Nanobody substitutions against a Bacillaceae phosphatase domain protein

The target is a phosphotyrosine protein phosphatase I domain-containing protein from Bacillaceae.

Target sequence: MDKKNILVVCTGNTCRSPLAEAYLKKYGSEHVNVKSAGVSAAYGHAISNGSKKVLEKEGIELNHASQPLSEELIQWADEVLTMSSTHKQIVEERYPHQNVSTLQEAAGKEGHDIQDPFGGTDEEYEQTAKMIKKAVKDFLRQS

Starting nanobody, numbered sequentially along the chain: DVQLQASGGGSVQAGGSLRLSCVASQNIESFRSMGWYRQVPGSQRERVALINRSGPKYAGSVEGRFTISRDNAKNSIYLQMNNLKPEDSAVYYCRADLLHTYWGQGTQVTVSS

The predicted pose of the binder on its target:
């Protein structure tokens, strides 16, 4: 079976979507190829310190540079997983034929966006990462 | 494991209509999405229409002319194709998505001018 191309999307591509990318790569490497982007991202920014600390505690390396959402990424993707309903709506408006869901919807959850930890404490980043990791594991379990 | 059976293709003159059907071997509510793709020789498959939990979505070239629908009781999706054009000629494939991607056999649509 061919690996599925998954694009994960948040706002700036520094806090949430790099965590989702890292977990999808770690737990789903035999099933998925993963890239991440942001709906309002600049090129070339590093992963946020809060998210970097979480990954370091878990022994996960991610070479990350932020990138904006683009037509090329959309064409590459089989599915787009967004961190929030707002991101989903933006992607749907820009790319109306693409298969877009929130990560939580794709994981079988309803109603709960993954909160933006930007500007928050290490504990807020850890809680956000825990939500993302659970959703990723649940998503990968649906085969 | 998962099997998809597409049917309903055929030949039609421009301006005509066709309805494609795709029957799944399991409950289609379990898929994250299902859809229709098409391919002309020498090109990659392109997405035509899909349906997920947010509803139907269409490629710009078919919007307003094609309608995707589903019938959960029959484990089926359909593609109603109206006002067909010669550029709609292709092999049409049904696709379903969970973690893995599942493809049906193609059904040929030929639209003559």
């Amino acid at each position: 079976m061919d690996k599925k191309n998954i694009l994960v999307v948040c706002t700036g591509n520094t806090c949430r979507s790099p965590l989702a990318e890292a977990y999808l790569k770690k737990y789903g490497s035999e099933h998925v190829n993963v890239k991440s982007a942001g709906v309002s991202a600049a090129y070339g920014h590093a992963i946020s310190n809060g998210s970097k600390k979480v990954l370091e505690k878990e022994g996960i390396e991610l070479n990350h540079a932020s990138q904006p959402l683009s037509e090329e990424l959309i064409q590459w993707a089989d599915e787009v997983l967004t961190m929030s309903s707002t991101h989903k709506q933006i992607v749907e408006e820009r790319y109306p034929h693409q298969n877009v869901s929130t990560l939580q919807e794709a994981a079988g959850k309803e109603g709960h966006d993954i909160q933006d930890p930007f500007g928050g404490t290490d504990e807020e980043y850890e809680q956000t990462a825990k939500m993302i990791k659970k959703a990723v594991k649940d998503f990968l379990r649906q085969s | 494991d998962v099997q998809l059976q597409a049917s309903g293709g055929g030949s039609v003159q421009a301006g005509g209509s066709l309805r494609l059907s795709c029957v799944a071997s399991q409950n289609i509510e379990s898929f994250r999405s299902m859809g229709w793709y098409r391919q002309v020789p020498g090109s990659q498959r392109e997405r035509v229409a899909l349906i997920n939990r947010s509803g139907p979505k269409y490629a710009g070239s078919v919007e307003g002319r094609f309608t995707i629908s589903r019938d959960n009781a029959k484990n089926s999706i359909y593609l109603q194709m109206n006002n067909l054009k010669p550029e709609d000629s292709a092999v049409y494939y049904c696709r379903a998505d969970l973690l893995h991607t599942y493809w049906g056999q193609g059904t040929q649509v030929t639209v003559s001018s």

No experiment stands behind these structures or binding outcomes; all are computed predictions.

1. Q: Is the binder's T101M substitution predicted to strengthen or weaken binding? A: To strengthen it greatly. In CDR3, T101 only grazes target K4, whereas methionine packs against both K4 and D78 of the target. Binder L99 also gains contact with target F139. The longer, flexible side chain probably fills space that threonine cannot reach. This mutant becomes the parent.

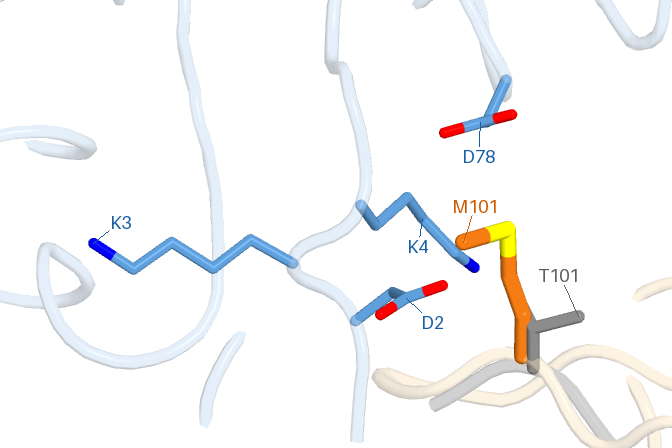
T101M beside target D2, K3, K4 and D78, with the old side chain gray, the new one orange and target residues blue. Dashes in these pictures mark polar contacts in a single prediction; the text counts only contacts that most of the models share.

2. Q: Is S54T bad news for binding? A: Yes, predicted binding suffers badly. Binder S54, in CDR2, hydrogen-bonds to K88 on a target helix, while threonine makes only glancing contact with target K88 and E92. The hydroxyl is still there, but the added methyl group may keep it from lining up with its partner. The parent keeps S54.

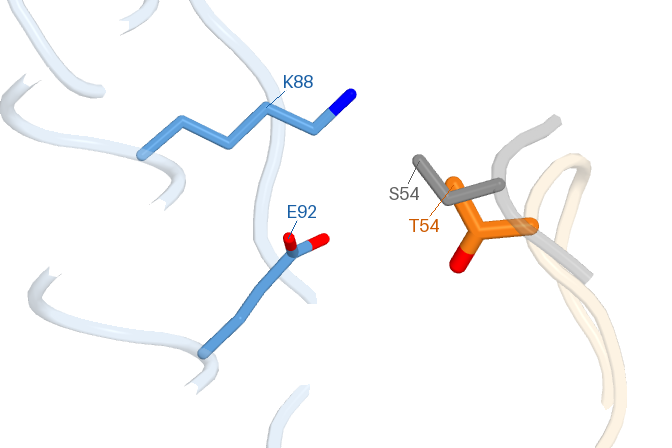
S54T with target K88 and E92.

3. Q: What happens to binding if I introduce R32M? A: Predicted binding falls sharply. Binder R32, in CDR1, forms a salt bridge with target E79, hydrogen-bonds to target Q142 and lies against target A106 and F139, despite the like charge of target K4 nearby. The mutant cannot be placed reliably on the target, so its contacts are unknown. Methionine offers length but no charged tip, which suggests that arginine's polar bonds matter. R32 stays.

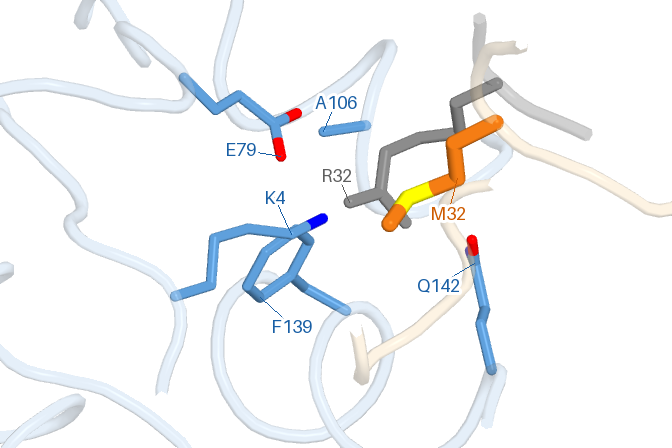
R32M with target K4, E79, A106, F139 and Q142.

4. Q: What does D97S do to affinity for the target? A: It reduces predicted affinity greatly. Binder D97, in CDR3, forms a salt bridge with target K4, although it also sits near the negative target E79. Serine keeps only a hydrogen bond to that lysine. Binder L98 gains contact with target Q142, but binder R95 loses its salt bridge to target D78, and binder Y102 leaves target M1. The charge pairing seems worth more than relief from repulsion, and D97 is retained.

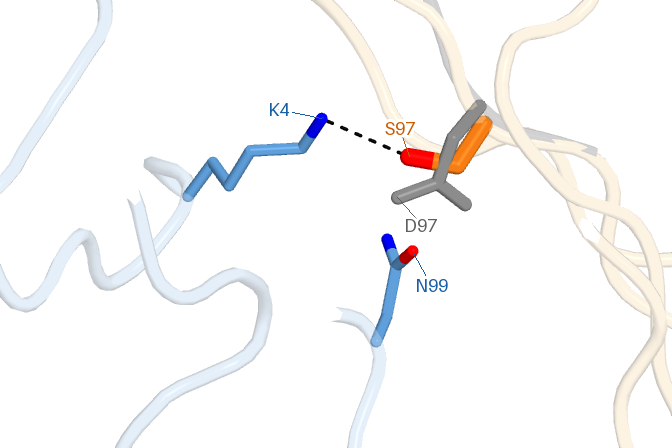
D97S with target K4 and N99.

5. Q: How does H100F alter the interaction between binder and target? A: The modelled interaction is diminished. Binder H100, in CDR3, rests against target M1 and H31. Phenylalanine keeps both contacts and adds target S143, but binder L99 loses its packing on target F139. The nonpolar ring may gain a peripheral contact at the cost of a more useful hydrophobic one next door. The parent is unchanged.

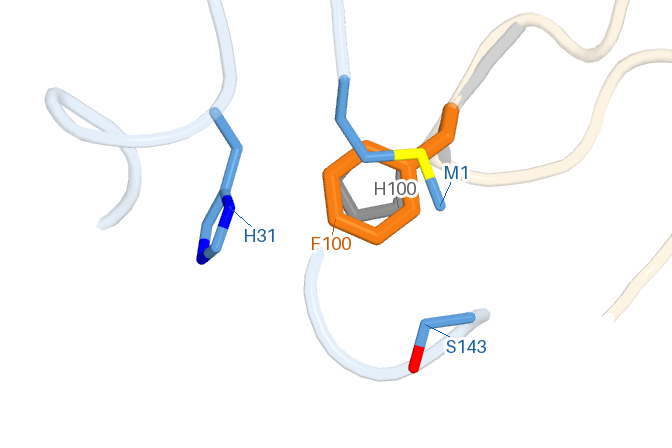
H100F with target M1, H31 and S143.

6. Q: Does L50Q make the binder stick better? A: No, it makes predicted binding much worse. Binder L50, in CDR2, packs against N99 in a target loop. Glutamine does too, and adds a hydrogen bond to the backbone of target Q98, while binder R47 gains one to the backbone of target A77. However, three binder residues lose partners on the target: N52 its hydrogen bond to N99, K57 its packing on H97, and R95 its salt bridge to D78. A polar group here seems to unsettle the surrounding interface, so L50 stays.

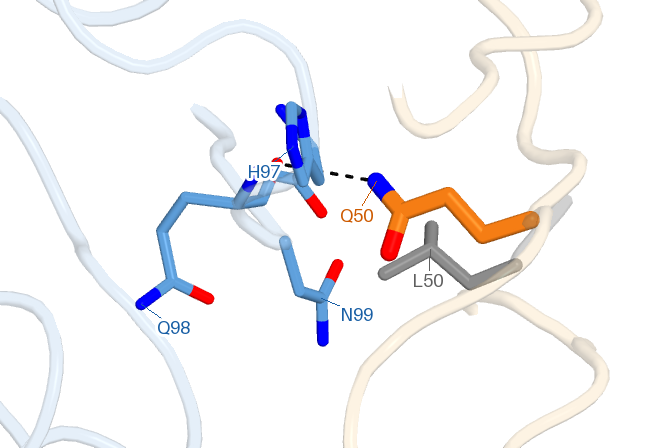
L50Q with target H97, Q98 and N99.

7. Q: Is L50A predicted to strengthen or weaken binding? A: To weaken it greatly. Where the binder's leucine reaches target N99, alanine makes no lasting contact with the target. Being nonpolar is apparently not enough, and the side chain probably needs leucine's bulk too. The parent keeps L50.

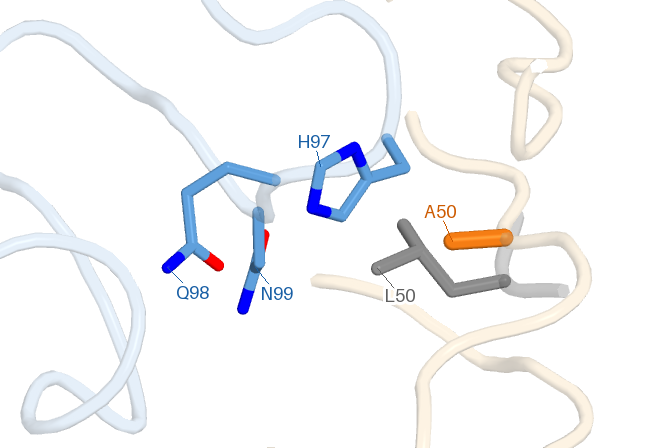
L50A with target H97, Q98 and N99.

8. Q: Is L98R bad news for binding? A: No, predicted binding rises. Binder L98, in CDR3, hydrogen-bonds through its backbone to target K4 and packs against S143, the last residue of the target chain. Arginine keeps both contacts and adds a hydrogen bond to that serine's backbone, while binder Y102 loses contact with target M1. A positive side chain may suit the carboxyl end of the chain. This mutant becomes the parent, carrying M101 and R98.

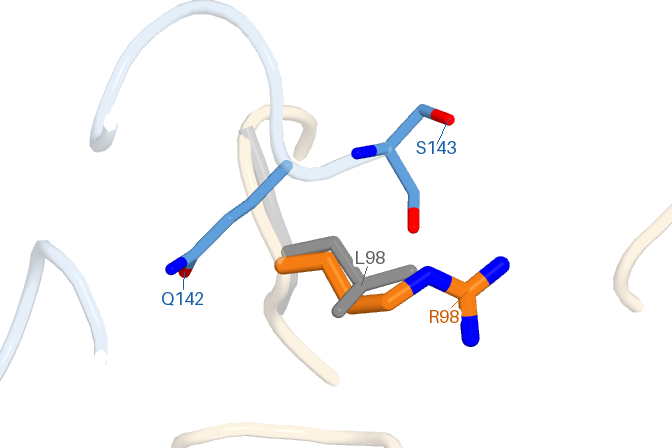
L98R with target Q142 and S143.

9. Q: What happens to binding if I introduce L99R? A: Predicted binding drops steeply. Binder L99, in CDR3, nestles against target H31, F139 and L140, and its backbone bonds to target K4 and Q142. Arginine gains a hydrogen bond to the backbone of target L140 but loses the contacts with F139 and Q142. Binder N52 also loses its bond to the backbone of target V100. This largely hydrophobic patch probably accommodates a charge poorly. L99 stays.

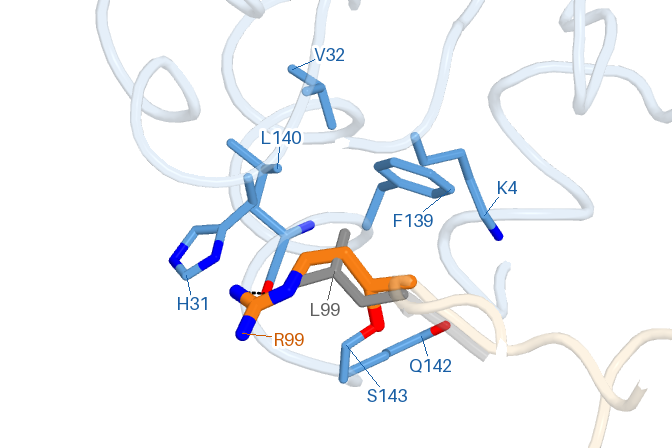
L99R with target K4, H31, V32, F139, L140, Q142 and S143.

10. Q: What does Y58I do to affinity for the target? A: It leaves predicted affinity about the same. Tyrosine and isoleucine at this binder CDR2 position both merely brush target P96 and H97, so there seems to be little contact to gain or lose. The parent retains Y58.

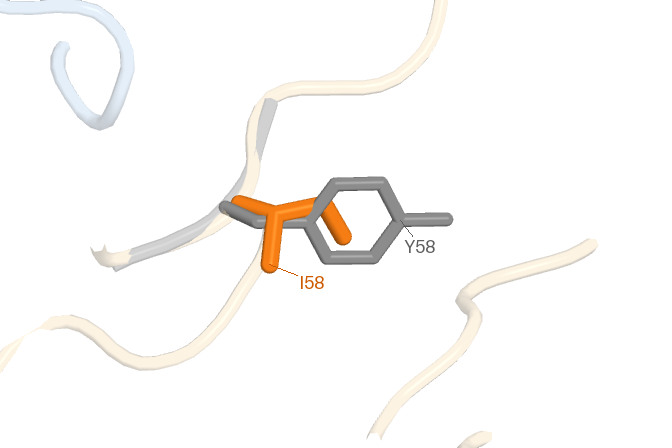
Y58I, with no target residue close enough to be drawn.

11. Q: How does R98D alter the interaction with the target? A: The predicted interaction is diminished. The binder's aspartate keeps the backbone bond to target K4 and the packing on target S143, but not arginine's hydrogen bond to that serine's backbone. Binder L99 also loses its backbone bonds to target K4 and Q142. A negative charge may be unwelcome near the target's carboxyl end. R98 stays.

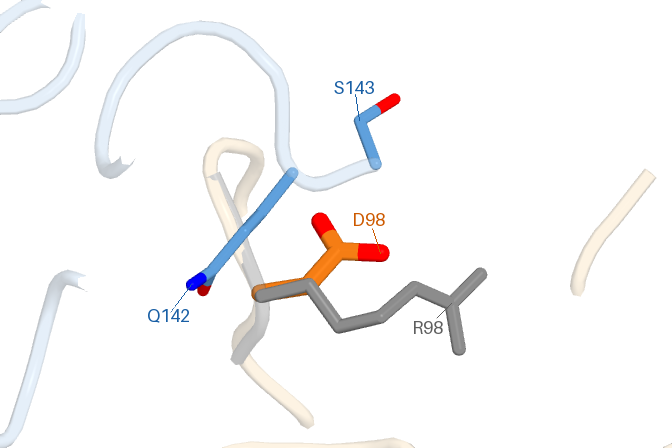
R98D with target Q142 and S143.

12. Q: Does R98Q make the binder stick better? A: No, predicted binding gets worse. The binder's glutamine reproduces arginine's contacts with target K4 and S143, including the hydrogen bond to the serine's backbone, so contacts alone do not explain the loss. Since leucine, aspartate and glutamine all trail arginine, positive charge or greater reach is a plausible reason. The parent keeps R98.

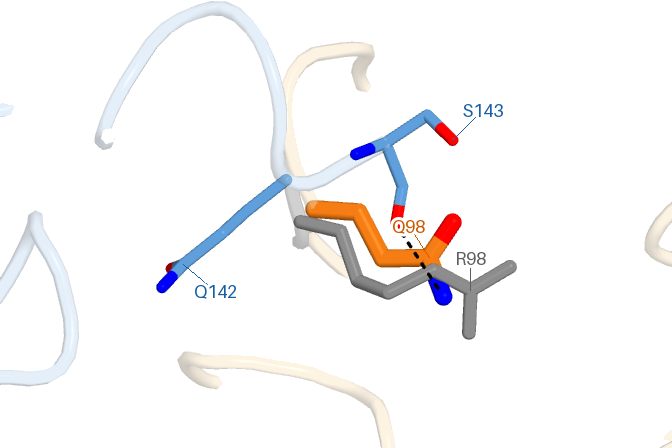
R98Q with target Q142 and S143.

13. Q: Is H100R predicted to strengthen or weaken binding? A: To strengthen it. Binder position 100 gives up packing on target M1 and H31 and instead lies against target S143, bonding to it backbone to backbone. Binder L99 moves its backbone bond from target Q142 to S143 and now packs on Q142. Binder R98 trades its packing and bond with the S143 backbone for a hydrogen bond to that residue's side chain. Phenylalanine also reaches target S143, so the gain may come from the new bonding pattern or the added charge. This mutant becomes the parent, carrying M101, R98 and R100.

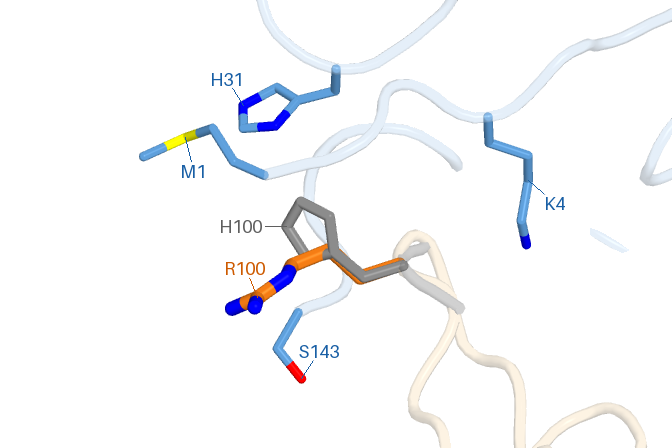
H100R with target M1, K4, H31 and S143.

14. Q: Is K57Y bad news for binding? A: Yes, predicted binding suffers heavily. Binder K57, in CDR2, forms a salt bridge with target E92 and packs on target H97. Tyrosine only skims those residues and target P96. In CDR3, binder L99 and R100 lose their backbone bonds to target S143, and binder R98 reverts to its earlier contacts there. Losing the charge pair is the likely main cost. K57 stays.

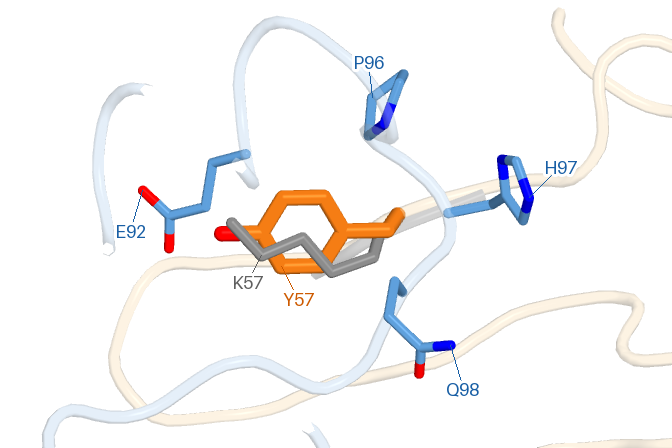
K57Y with target E92, P96, H97 and Q98.

15. Q: What happens to binding if I introduce R95Q? A: Predicted binding decreases greatly. Binder R95, in CDR3, holds target D78 through both a salt bridge and a hydrogen bond to its backbone. The shorter, neutral glutamine finds no stable partner, and binder R98, L99 and R100 lose their hydrogen bonds to target S143. This suggests that R95 helps position the whole loop, and the parent keeps it.

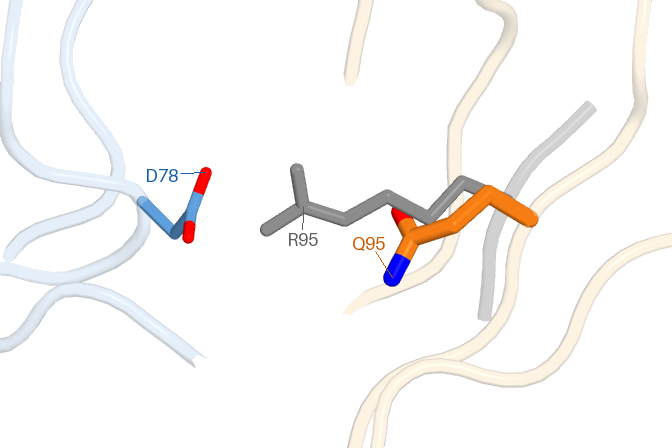
R95Q with target D78.

16. Q: What does S33D do to affinity for the target? A: It lowers predicted affinity sharply. Serine and aspartate at this binder CDR1 position both hydrogen-bond to target N99, so that bond does not explain the result. Binder R47 loses packing on target Q98, and binder R95 loses its bond to the backbone of target D78. Binder Y58 and D97 gain contacts with target H97 and K4, respectively. The larger, charged side chain may shift its neighbors unfavorably. S33 stays.

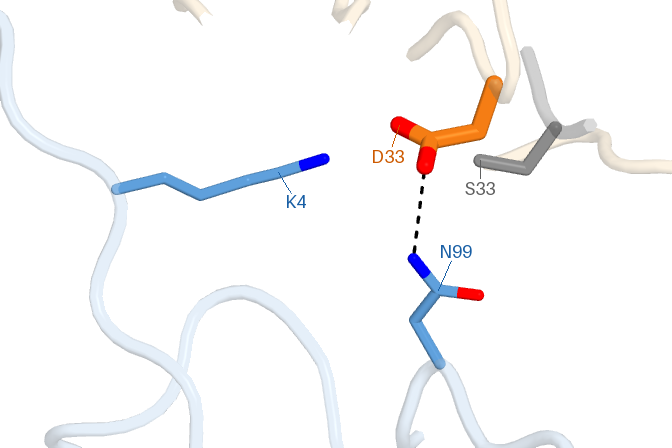
S33D with target K4 and N99.

17. Q: How does L50E alter the interaction with the target? A: The predicted interaction is greatly diminished. The binder's glutamate keeps leucine's packing on target N99 and adds a hydrogen bond to it. Binder L99 gains packing on target S143 but loses it on target Q142, and binder R98 and L99 lose hydrogen bonds to S143. As with glutamine, an extra polar bond seems a poor exchange for leucine's nonpolar bulk. L50 stays.

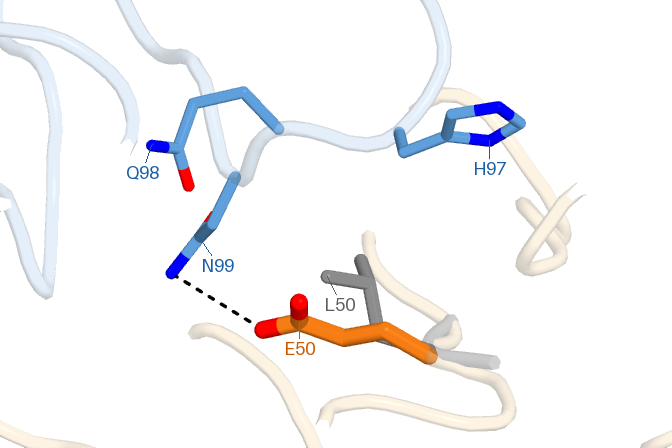
L50E with target H97, Q98 and N99.

The best design overall is mutant 13, which combines T101M, L98R and H100R. It has a confidently modelled interface and is predicted to bind far better than the starting nanobody.

Final sequence: DVQLQASGGGSVQAGGSLRLSCVASQNIESFRSMGWYRQVPGSQRERVALINRSGPKYAGSVEGRFTISRDNAKNSIYLQMNNLKPEDSAVYYCRADRLRMYWGQGTQVTVSS

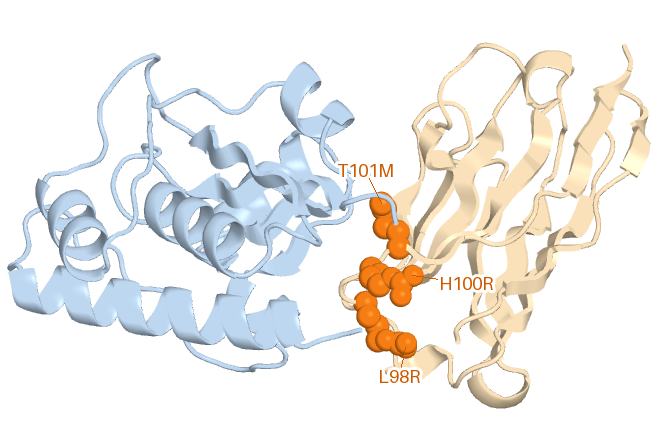
The final complex, with the target pale blue, the binder pale orange and the side chains that differ from the start as orange spheres.

What does this target want from a binder? The predictions favor complementary charges at binder R32, K57, R95 and D97, which pair with target E79, E92, D78 and K4, respectively. They favor leucine at binder position 99 against target H31, F139 and L140, leucine at 50 against target N99, and methionine at 101 against target K4 and D78. Arginines at binder positions 98 and 100 suit the chain end at target S143. Small serines are preferred at binder positions 33 and 54, facing target N99 and K88, while position 58 tolerates isoleucine.

The predictions argue against neutralizing those salt bridges, enlarging either serine, shrinking binder L50, making L50 or L99 polar, or placing aspartate or glutamine at binder position 98 or phenylalanine at 100. A new hydrogen bond or contact is no guarantee of better predicted binding, especially when established contacts nearby are lost.